We begin with a nanobody that has no convincing modelled position on its target, the protein-export protein SecB from Methylobacillus flagellatus. Every structure and every verdict on binding here comes from computation, not from experiment.

Here is the target: MAEEQAAAQEQQPAFGIEKVYVKDLSLEIPHAPQIFIQREAPQVSIELSNATAQLEEGIYEVVVTVTVTSKIADKTVFLVEVAQAGIFQIRNVPQENIDIILGVTCPNIIFPYARETISDVVTRAGFPPVLLNPVNFEALYAQQKQEQAKANGATTH

And here is the starting binder: QLQLVETGGGLVKPGGSLRLSCVVSGFNFEYFFMAWVRQAPGKELEWVSTIMVLAGATYYEDSVRGRFTISTDNAKNTLYLQMSSLKPEDTAVYYCARSSYSRDPSGGVYDPWGQGTQVTVSS

Structure prediction before any mutation:
Amino acid sequence: MAEEQAAAQEQQPAFGIEKVYVKDLSLEIPHAPQIFIQREAPQVSIELSNATAQLEEGIYEVVVTVTVTSKIADKTVFLVEVAQAGIFQIRNVPQENIDIILGVTCPNIIFPYARETISDVVTRAGFPPVLLNPVNFEALYAQQKQEQAKANGATTH
Amino acid sequence: QLQLVETGGGLVKPGGSLRLSCVVSGFNFEYFFMAWVRQAPGKELEWVSTIMVLAGATYYEDSVRGRFTISTDNAKNTLYLQMSSLKPEDTAVYYCARSSYSRDPSGGVYDPWGQGTQVTVSS
């Protein structure tokens, strides 16, 4: 980190949450109603991604997209996808720290909302709730930076 | 339940040192900006220092720069303010708070707050 910022009192660092909202939500139960009478335990897979967009100076949207697929063998029981978004304000913060906030802090704030939405939707669909495990966004961010540095500094293949 | 508990205040002579502690519970403070603010008798609330916990970046109000150090012990969910070279004008109730931003022209919003700890610098 930089030695103490030379910023005056009027330039203190700031971080705010302006809004949290569901940007996109889908649910599919392609084999209803017959899937409801099957007795086999399904396998659940979870995919997660995030994306960031700058809306204005100091104002960002972060979207965490969670896709939950439940299957019995090759047959989809349900598919739920949620794009959970937040609008954040970041002022008087160096860019490297902004990247960490957008890549780690914001997803950590957003993810519990996505977890709740998924649980609610799956329950409304007539299935037992799906409990998402905690996500280590620090580790995902570090892995992503390592992969990006490798791509930027090395020839592909 | 969100809770911030400050300790470590007291009476100290000019030039002395104190370390304030703030134990945080009810939220993971690593995801937030944490701050120390103070209020002297008859005066408005004054921002003292902020730390972006995850990044470890620290910020200070001009009159305390070089004398105060903000830090954390993330394993203990505890925020610290090490104060040295204390002056009579540092006399105040010191609060720890979770820092936020508001588009309101009056500045940022602090929520939640601790109960405060009194620091008195007097000869």
């Amino acid at each position: 980190m930089a030695e103490e910022q030379a910023a005056a009192q009027e330039q203190q660092p700031a971080f705010g949450i302006e809004k949290v909202y569901v940007k996109d939500l889908s649910l599919e139960i392609p084999h209803a109603p017959q899937i409801f009478i099957q007795r086999e335990a399904p396998q659940v897979s979870i995919e997660l991604s995030n994306a960031t967009a700058q809306l204005e100076e100091g104002i960002y949207e972060v979207v965490v997209t969670v896709t939950v697929t439940s299957k019995i063998a090759d047959k989809t029981v349900f598919l739920v996808e949620v794009a959970q978004a937040g609008i954040f304000q970041i002022r008087n913060v160096p860019q490297e720290n902004i990247d960490i906030i957008l890549g780690v802090t914001c997803p950590n704030i957003i993810f519990p909302y996505a977890r709740e939405t998924i649980s609610d939707v799956v329950t409304r669909a007539g299935f037992p709730p799906v409990l998402l495990n905690p996500v280590n966004f620090e580790a995902l961010y570090a892995q992503q930076k390592q992969e990006q540095a490798k791509a930027n500094g090395a020839t592909t293949h | 339940q969100l809770q911030l508990v400050e300790t470590g205040g007291g009476l100290v002579k000019p030039g002395g040192s104190l370390r304030l502690s703030c134990v945080v519970s009810g939220f993971n403070f690593e995801y937030f900006f944490m701050a120390w603010v103070r209020q002297a008798p008859g005066k408005e609330l004054e921002w003292v220092s902020t730390i972006m916990v995850l990044a470890g970046a620290t910020y200070y109000e001009d009159s305390v720069r070089g004398r105060f150090t903000i830090s954390t012990d993330n394993a203990k969910n505890t925020l610290y303010l090490q104060m040295s070279s204390l002056k009579p004008e540092d006399t105040a109730v010191y609060y720890c708070a979770r820092s936020s931003y508001s588009r309101d022209p009056s500045g940022g919003v602090y929520d939640p707050w601790g109960q405060g700890t009194q620091v008195t610098v007097s000869s």

We number residues sequentially along each chain, without an antibody numbering scheme. Each trial alters the current lead and is compared with it.

Our first trial pairs Y31N in CDR1 with G108V in CDR3, and the calculation strongly favors it. A defined pose appears, with binder Asn31 against target Ile109 and binder Val108 against target Gln12. Valine offers a packing surface that glycine lacks, but we cannot divide the credit. Both swaps go forward.

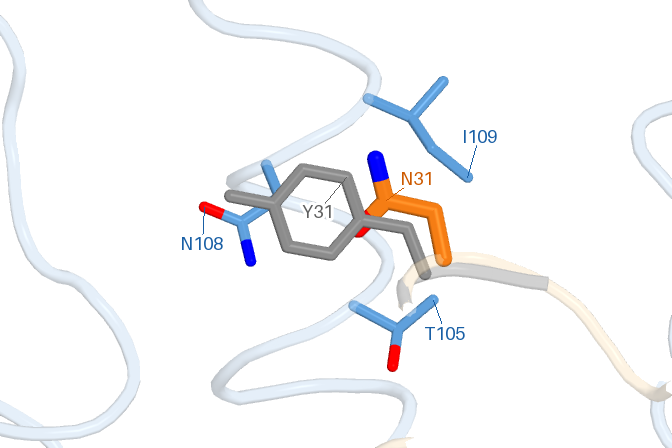
Y31N is shown with the old side chain gray, the new one orange, and target Thr105, Asn108 and Ile109 blue. Each close-up shows one of several predicted models, with close polar atoms joined by dashes; some don't hold up in repeat predictions, and the text doesn't count them.

Next comes S99P in CDR3, which is slightly favored and kept. Serine only grazes target Phe15, whereas Pro99 makes a backbone-to-backbone hydrogen bond with it. Proline's rigidity may hold its carbonyl toward that strand. Binder Phe32 also gains contact with Phe15, although CDR2 loses its packing on target Ile100.

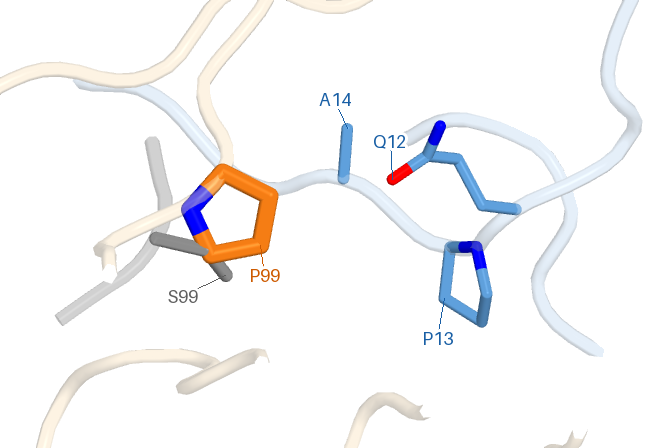
S99P appears beside target Gln12, Pro13 and Ala14.

Now we combine F33I in CDR1 with Y101D in CDR3. The pair is heavily disfavored, and no reliable pose remains. In the current lead, Phe33 covers target Pro13, Ala14, Phe15, Val93 and Ile101, while Tyr101 lies against target Gln89 and Arg91. Losing broad aromatic surfaces probably hurts, though either swap could be responsible. We keep both rings.

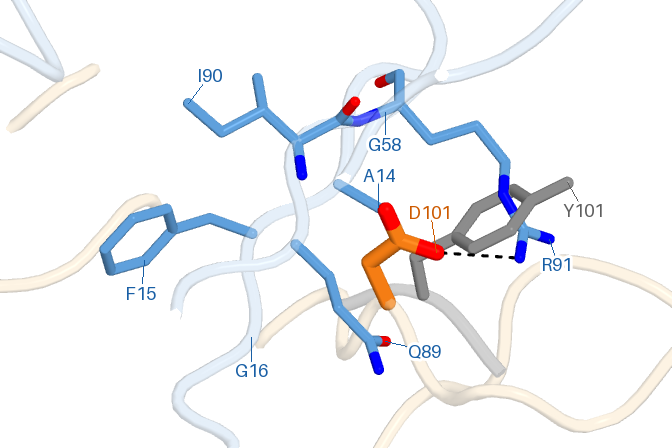
Y101D is drawn with target residues including Ala14, Gln89 and Arg91.

G107N, in CDR3, is strongly disfavored and leaves the pose undefined. Binder Gly107 has no lasting target contact, so contacts do not explain this. Perhaps the loop needs a backbone shape that glycine adopts easily. Glycine stays.

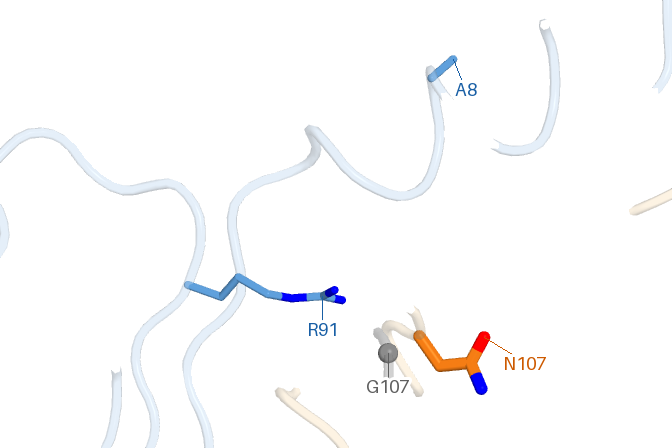
G107N is seen with target Ala8 and Arg91.

With N31Y we restore the original tyrosine, and the calculation slightly favors it. Asparagine rests on target Thr105 and Ile109, while tyrosine rests on Asn108 and Ile109. That small shift along the helix offers no clear explanation, but Tyr31 enters the current lead.

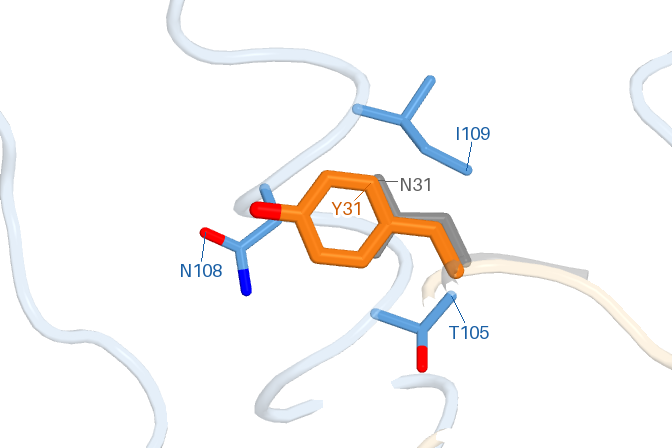
N31Y is pictured near target Thr105, Asn108 and Ile109.

Turning to CDR2, M52V makes essentially no difference to the calculation. Methionine reaches target Asn97 and Ile101, and the shorter valine reaches only Ile101, suggesting that this Asn97 contact is dispensable. The current lead retains Met52.

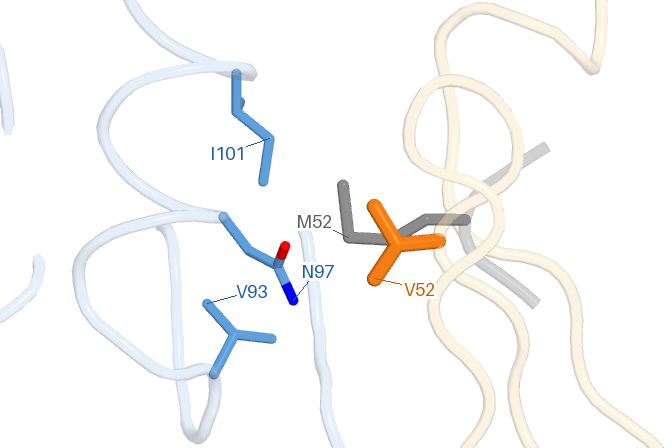
M52V is shown with target Val93, Asn97 and Ile101.

We then try N28P, A57I and S106G, one swap in each CDR, and the result is about level. Binder positions 28 and 106 make no persistent contact before or after. Ile57 packs against target Asn97, which alanine merely brushes. Other contacts form, but binder Arg103 loses its packing against target Ile59, so gains and losses may cancel. This set is not adopted.

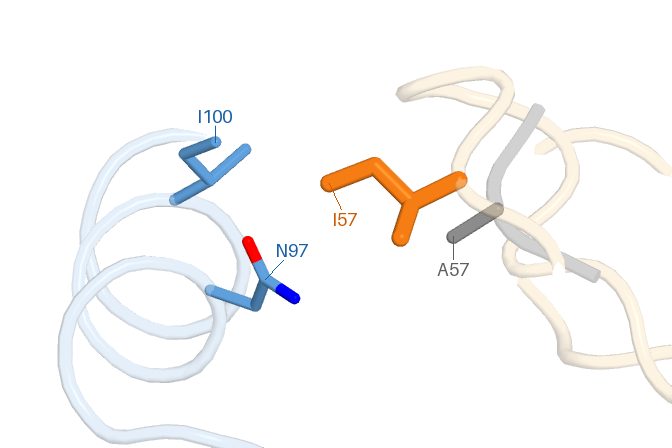
A57I appears alongside target Asn97 and Ile100.

Three CDR2 swaps follow, M52A, A55V and G56K, and together they are favored by the calculation. Binder Ala52 gives up methionine's contacts with target Asn97 and Ile101. Meanwhile, Val55 settles onto target Ile100 and Ile101, where alanine hardly reaches Ile100. Binder position 56 has no steady contact either way. Valine plausibly suits this hydrophobic helix surface, but its effect is not isolated. All three go forward.

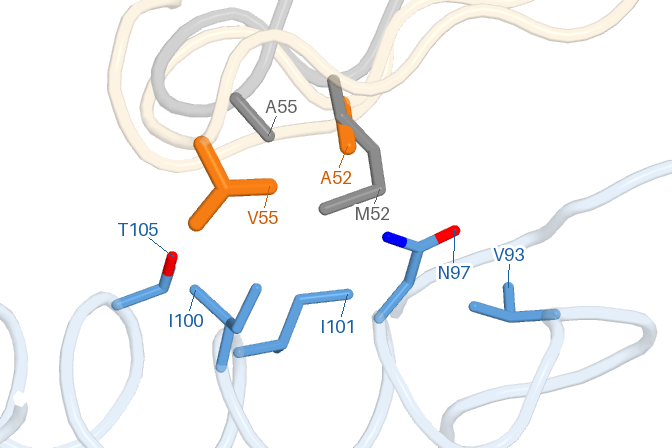
A55V and M52A are drawn with target Val93, Asn97, Ile100, Ile101 and Thr105.

What about F32W in CDR1? The calculation is indifferent. Either ring lies on target Phe15 and Ile17, so the larger one finds no new partner, and contacts gained elsewhere bring no clear benefit. We stay with Phe32.

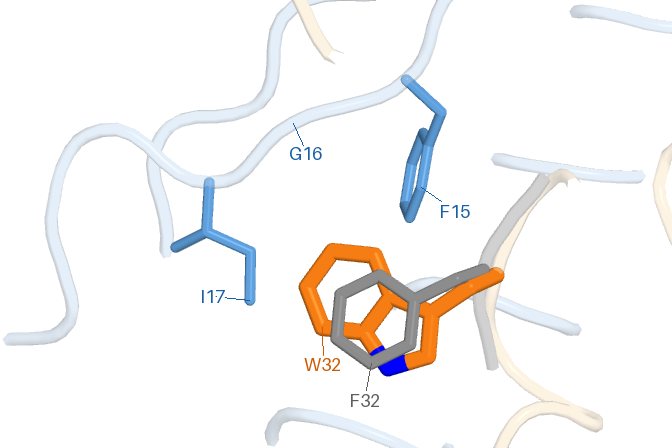
F32W is seen beside target Phe15, Gly16 and Ile17.

We revisit Y31N, now alone, and it is slightly favored. Asparagine preserves the contact with target Ile109 and replaces packing on target Asn108 with a hydrogen bond. That bond is absent from the earlier comparison, so the altered CDR2 may have tipped a close balance. Asn31 joins the current lead.

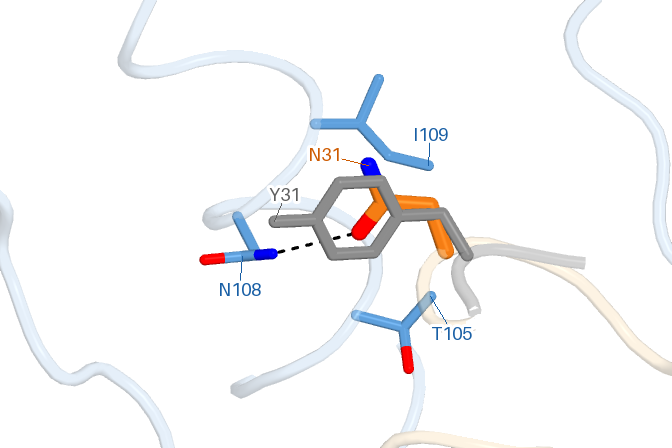
Y31N is pictured with target Thr105, Asn108 and Ile109.

A57I also gets a trial by itself, and the calculation favors it by a small margin. Alanine's glancing touch on target Asn97 becomes real packing, although binder Val55 loses contact with target Ile101. The longer side chain probably fills space against the helix, and we keep it.

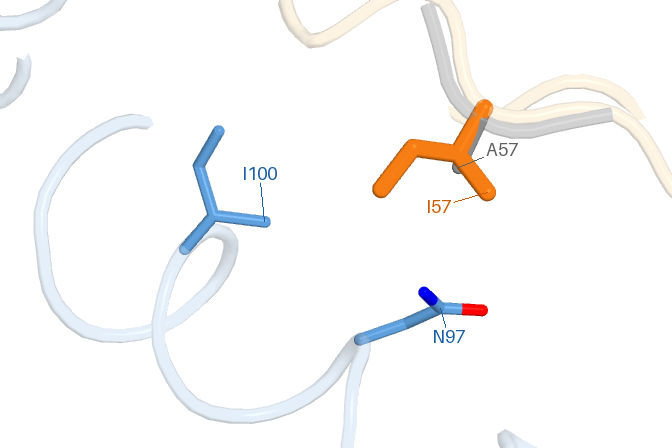
A57I is shown next to target Asn97 and Ile100.

In this background, N31Y is neither favored nor disfavored. Tyrosine trades the hydrogen bond to target Asn108 for packing and still meets Ile109. New backbone hydrogen bonds elsewhere, to target Ala7 and Gln9, may compensate. The current lead is unchanged.

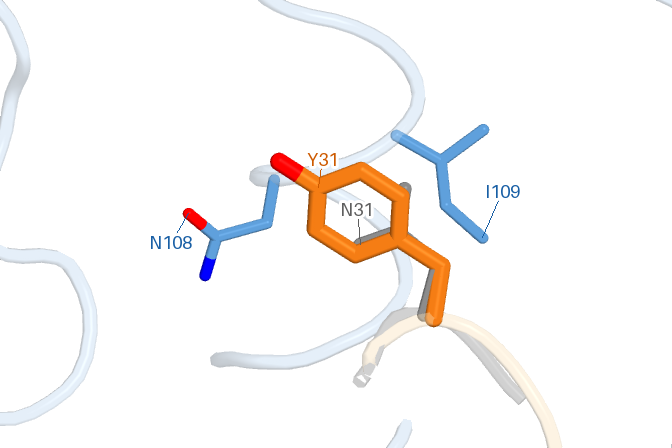
N31Y is drawn beside target Asn108 and Ile109.

Trying N31M, we get roughly a tie. Methionine lies against target Asn108 and Ile109 without asparagine's hydrogen bond. Elsewhere, the binder framework gains contacts with target Gln9, while binder Arg103 loses its salt bridge to target Glu56. Three quite different side chains thus seem acceptable here, and Asn31 remains.

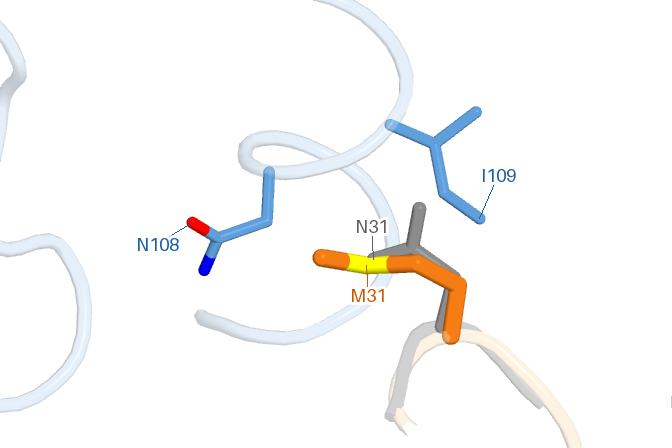
N31M appears with target Asn108 and Ile109.

Back in CDR3, Y110Q is disfavored by the calculation. Tyrosine packs against target Gln5 and hydrogen-bonds to Gln12, whereas glutamine only skims target Ala2 and Gln5. Despite some new contacts, binder Tyr101 loses target Ala14 and Arg91, and binder Arg103 loses its bridge to Glu56. The ring may therefore help position the whole loop, and we retain it.

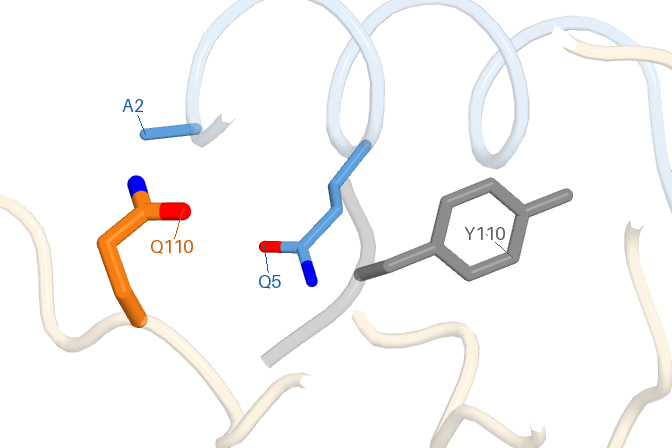
Y110Q is shown with target Ala2 and Gln5, with the old binder laid onto the new pose.

Our best design is therefore the one produced by A57I alone. It carries Y31N, M52A, A55V, G56K, A57I, S99P and G108V, has a confidently predicted interface, and is strongly favored over the start.

Its sequence is: QLQLVETGGGLVKPGGSLRLSCVVSGFNFENFFMAWVRQAPGKELEWVSTIAVLVKITYYEDSVRGRFTISTDNAKNTLYLQMSSLKPEDTAVYYCARPSYSRDPSGVVYDPWGQGTQVTVSS

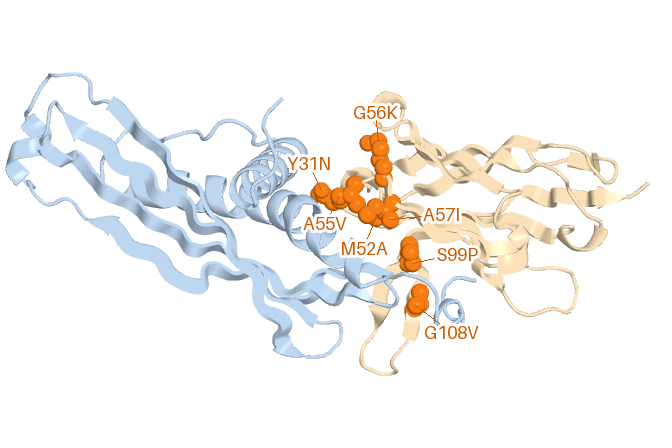
The whole final complex shows the target in pale blue, the binder in pale orange, and side chains that differ from the start as orange spheres.

So what does this target want from a binder? The predictions favor aromatic cover around its strands, with binder Phe33 over target Pro13 to Phe15, Val93 and the helical Ile101, and binder Tyr101 against target Ala14, Gln89 and Arg91. They favor binder Pro99 bonding to the backbone of target Phe15, and binder Tyr110 supplying both packing and a hydrogen bond near the target's N-terminus. Binder Arg103 pairs with target Glu18 and Glu56 in the model, though no swap tests it.

Along the target helix from Asn97 to Val104, the favored designs place branched hydrophobic side chains at binder positions 55 and 57, while another, Val108, meets target Gln12 and Ala14. Of these, only Ile57 is tested alone. Binder position 31 accepts asparagine, tyrosine or methionine, each touching target Ile109, and position 32 accepts phenylalanine or tryptophan. The predictions argue against removing the binder's rings at 33 and 101 together, trading Tyr110 for glutamine, or putting asparagine at Gly107, which seems to matter even without a steady target contact.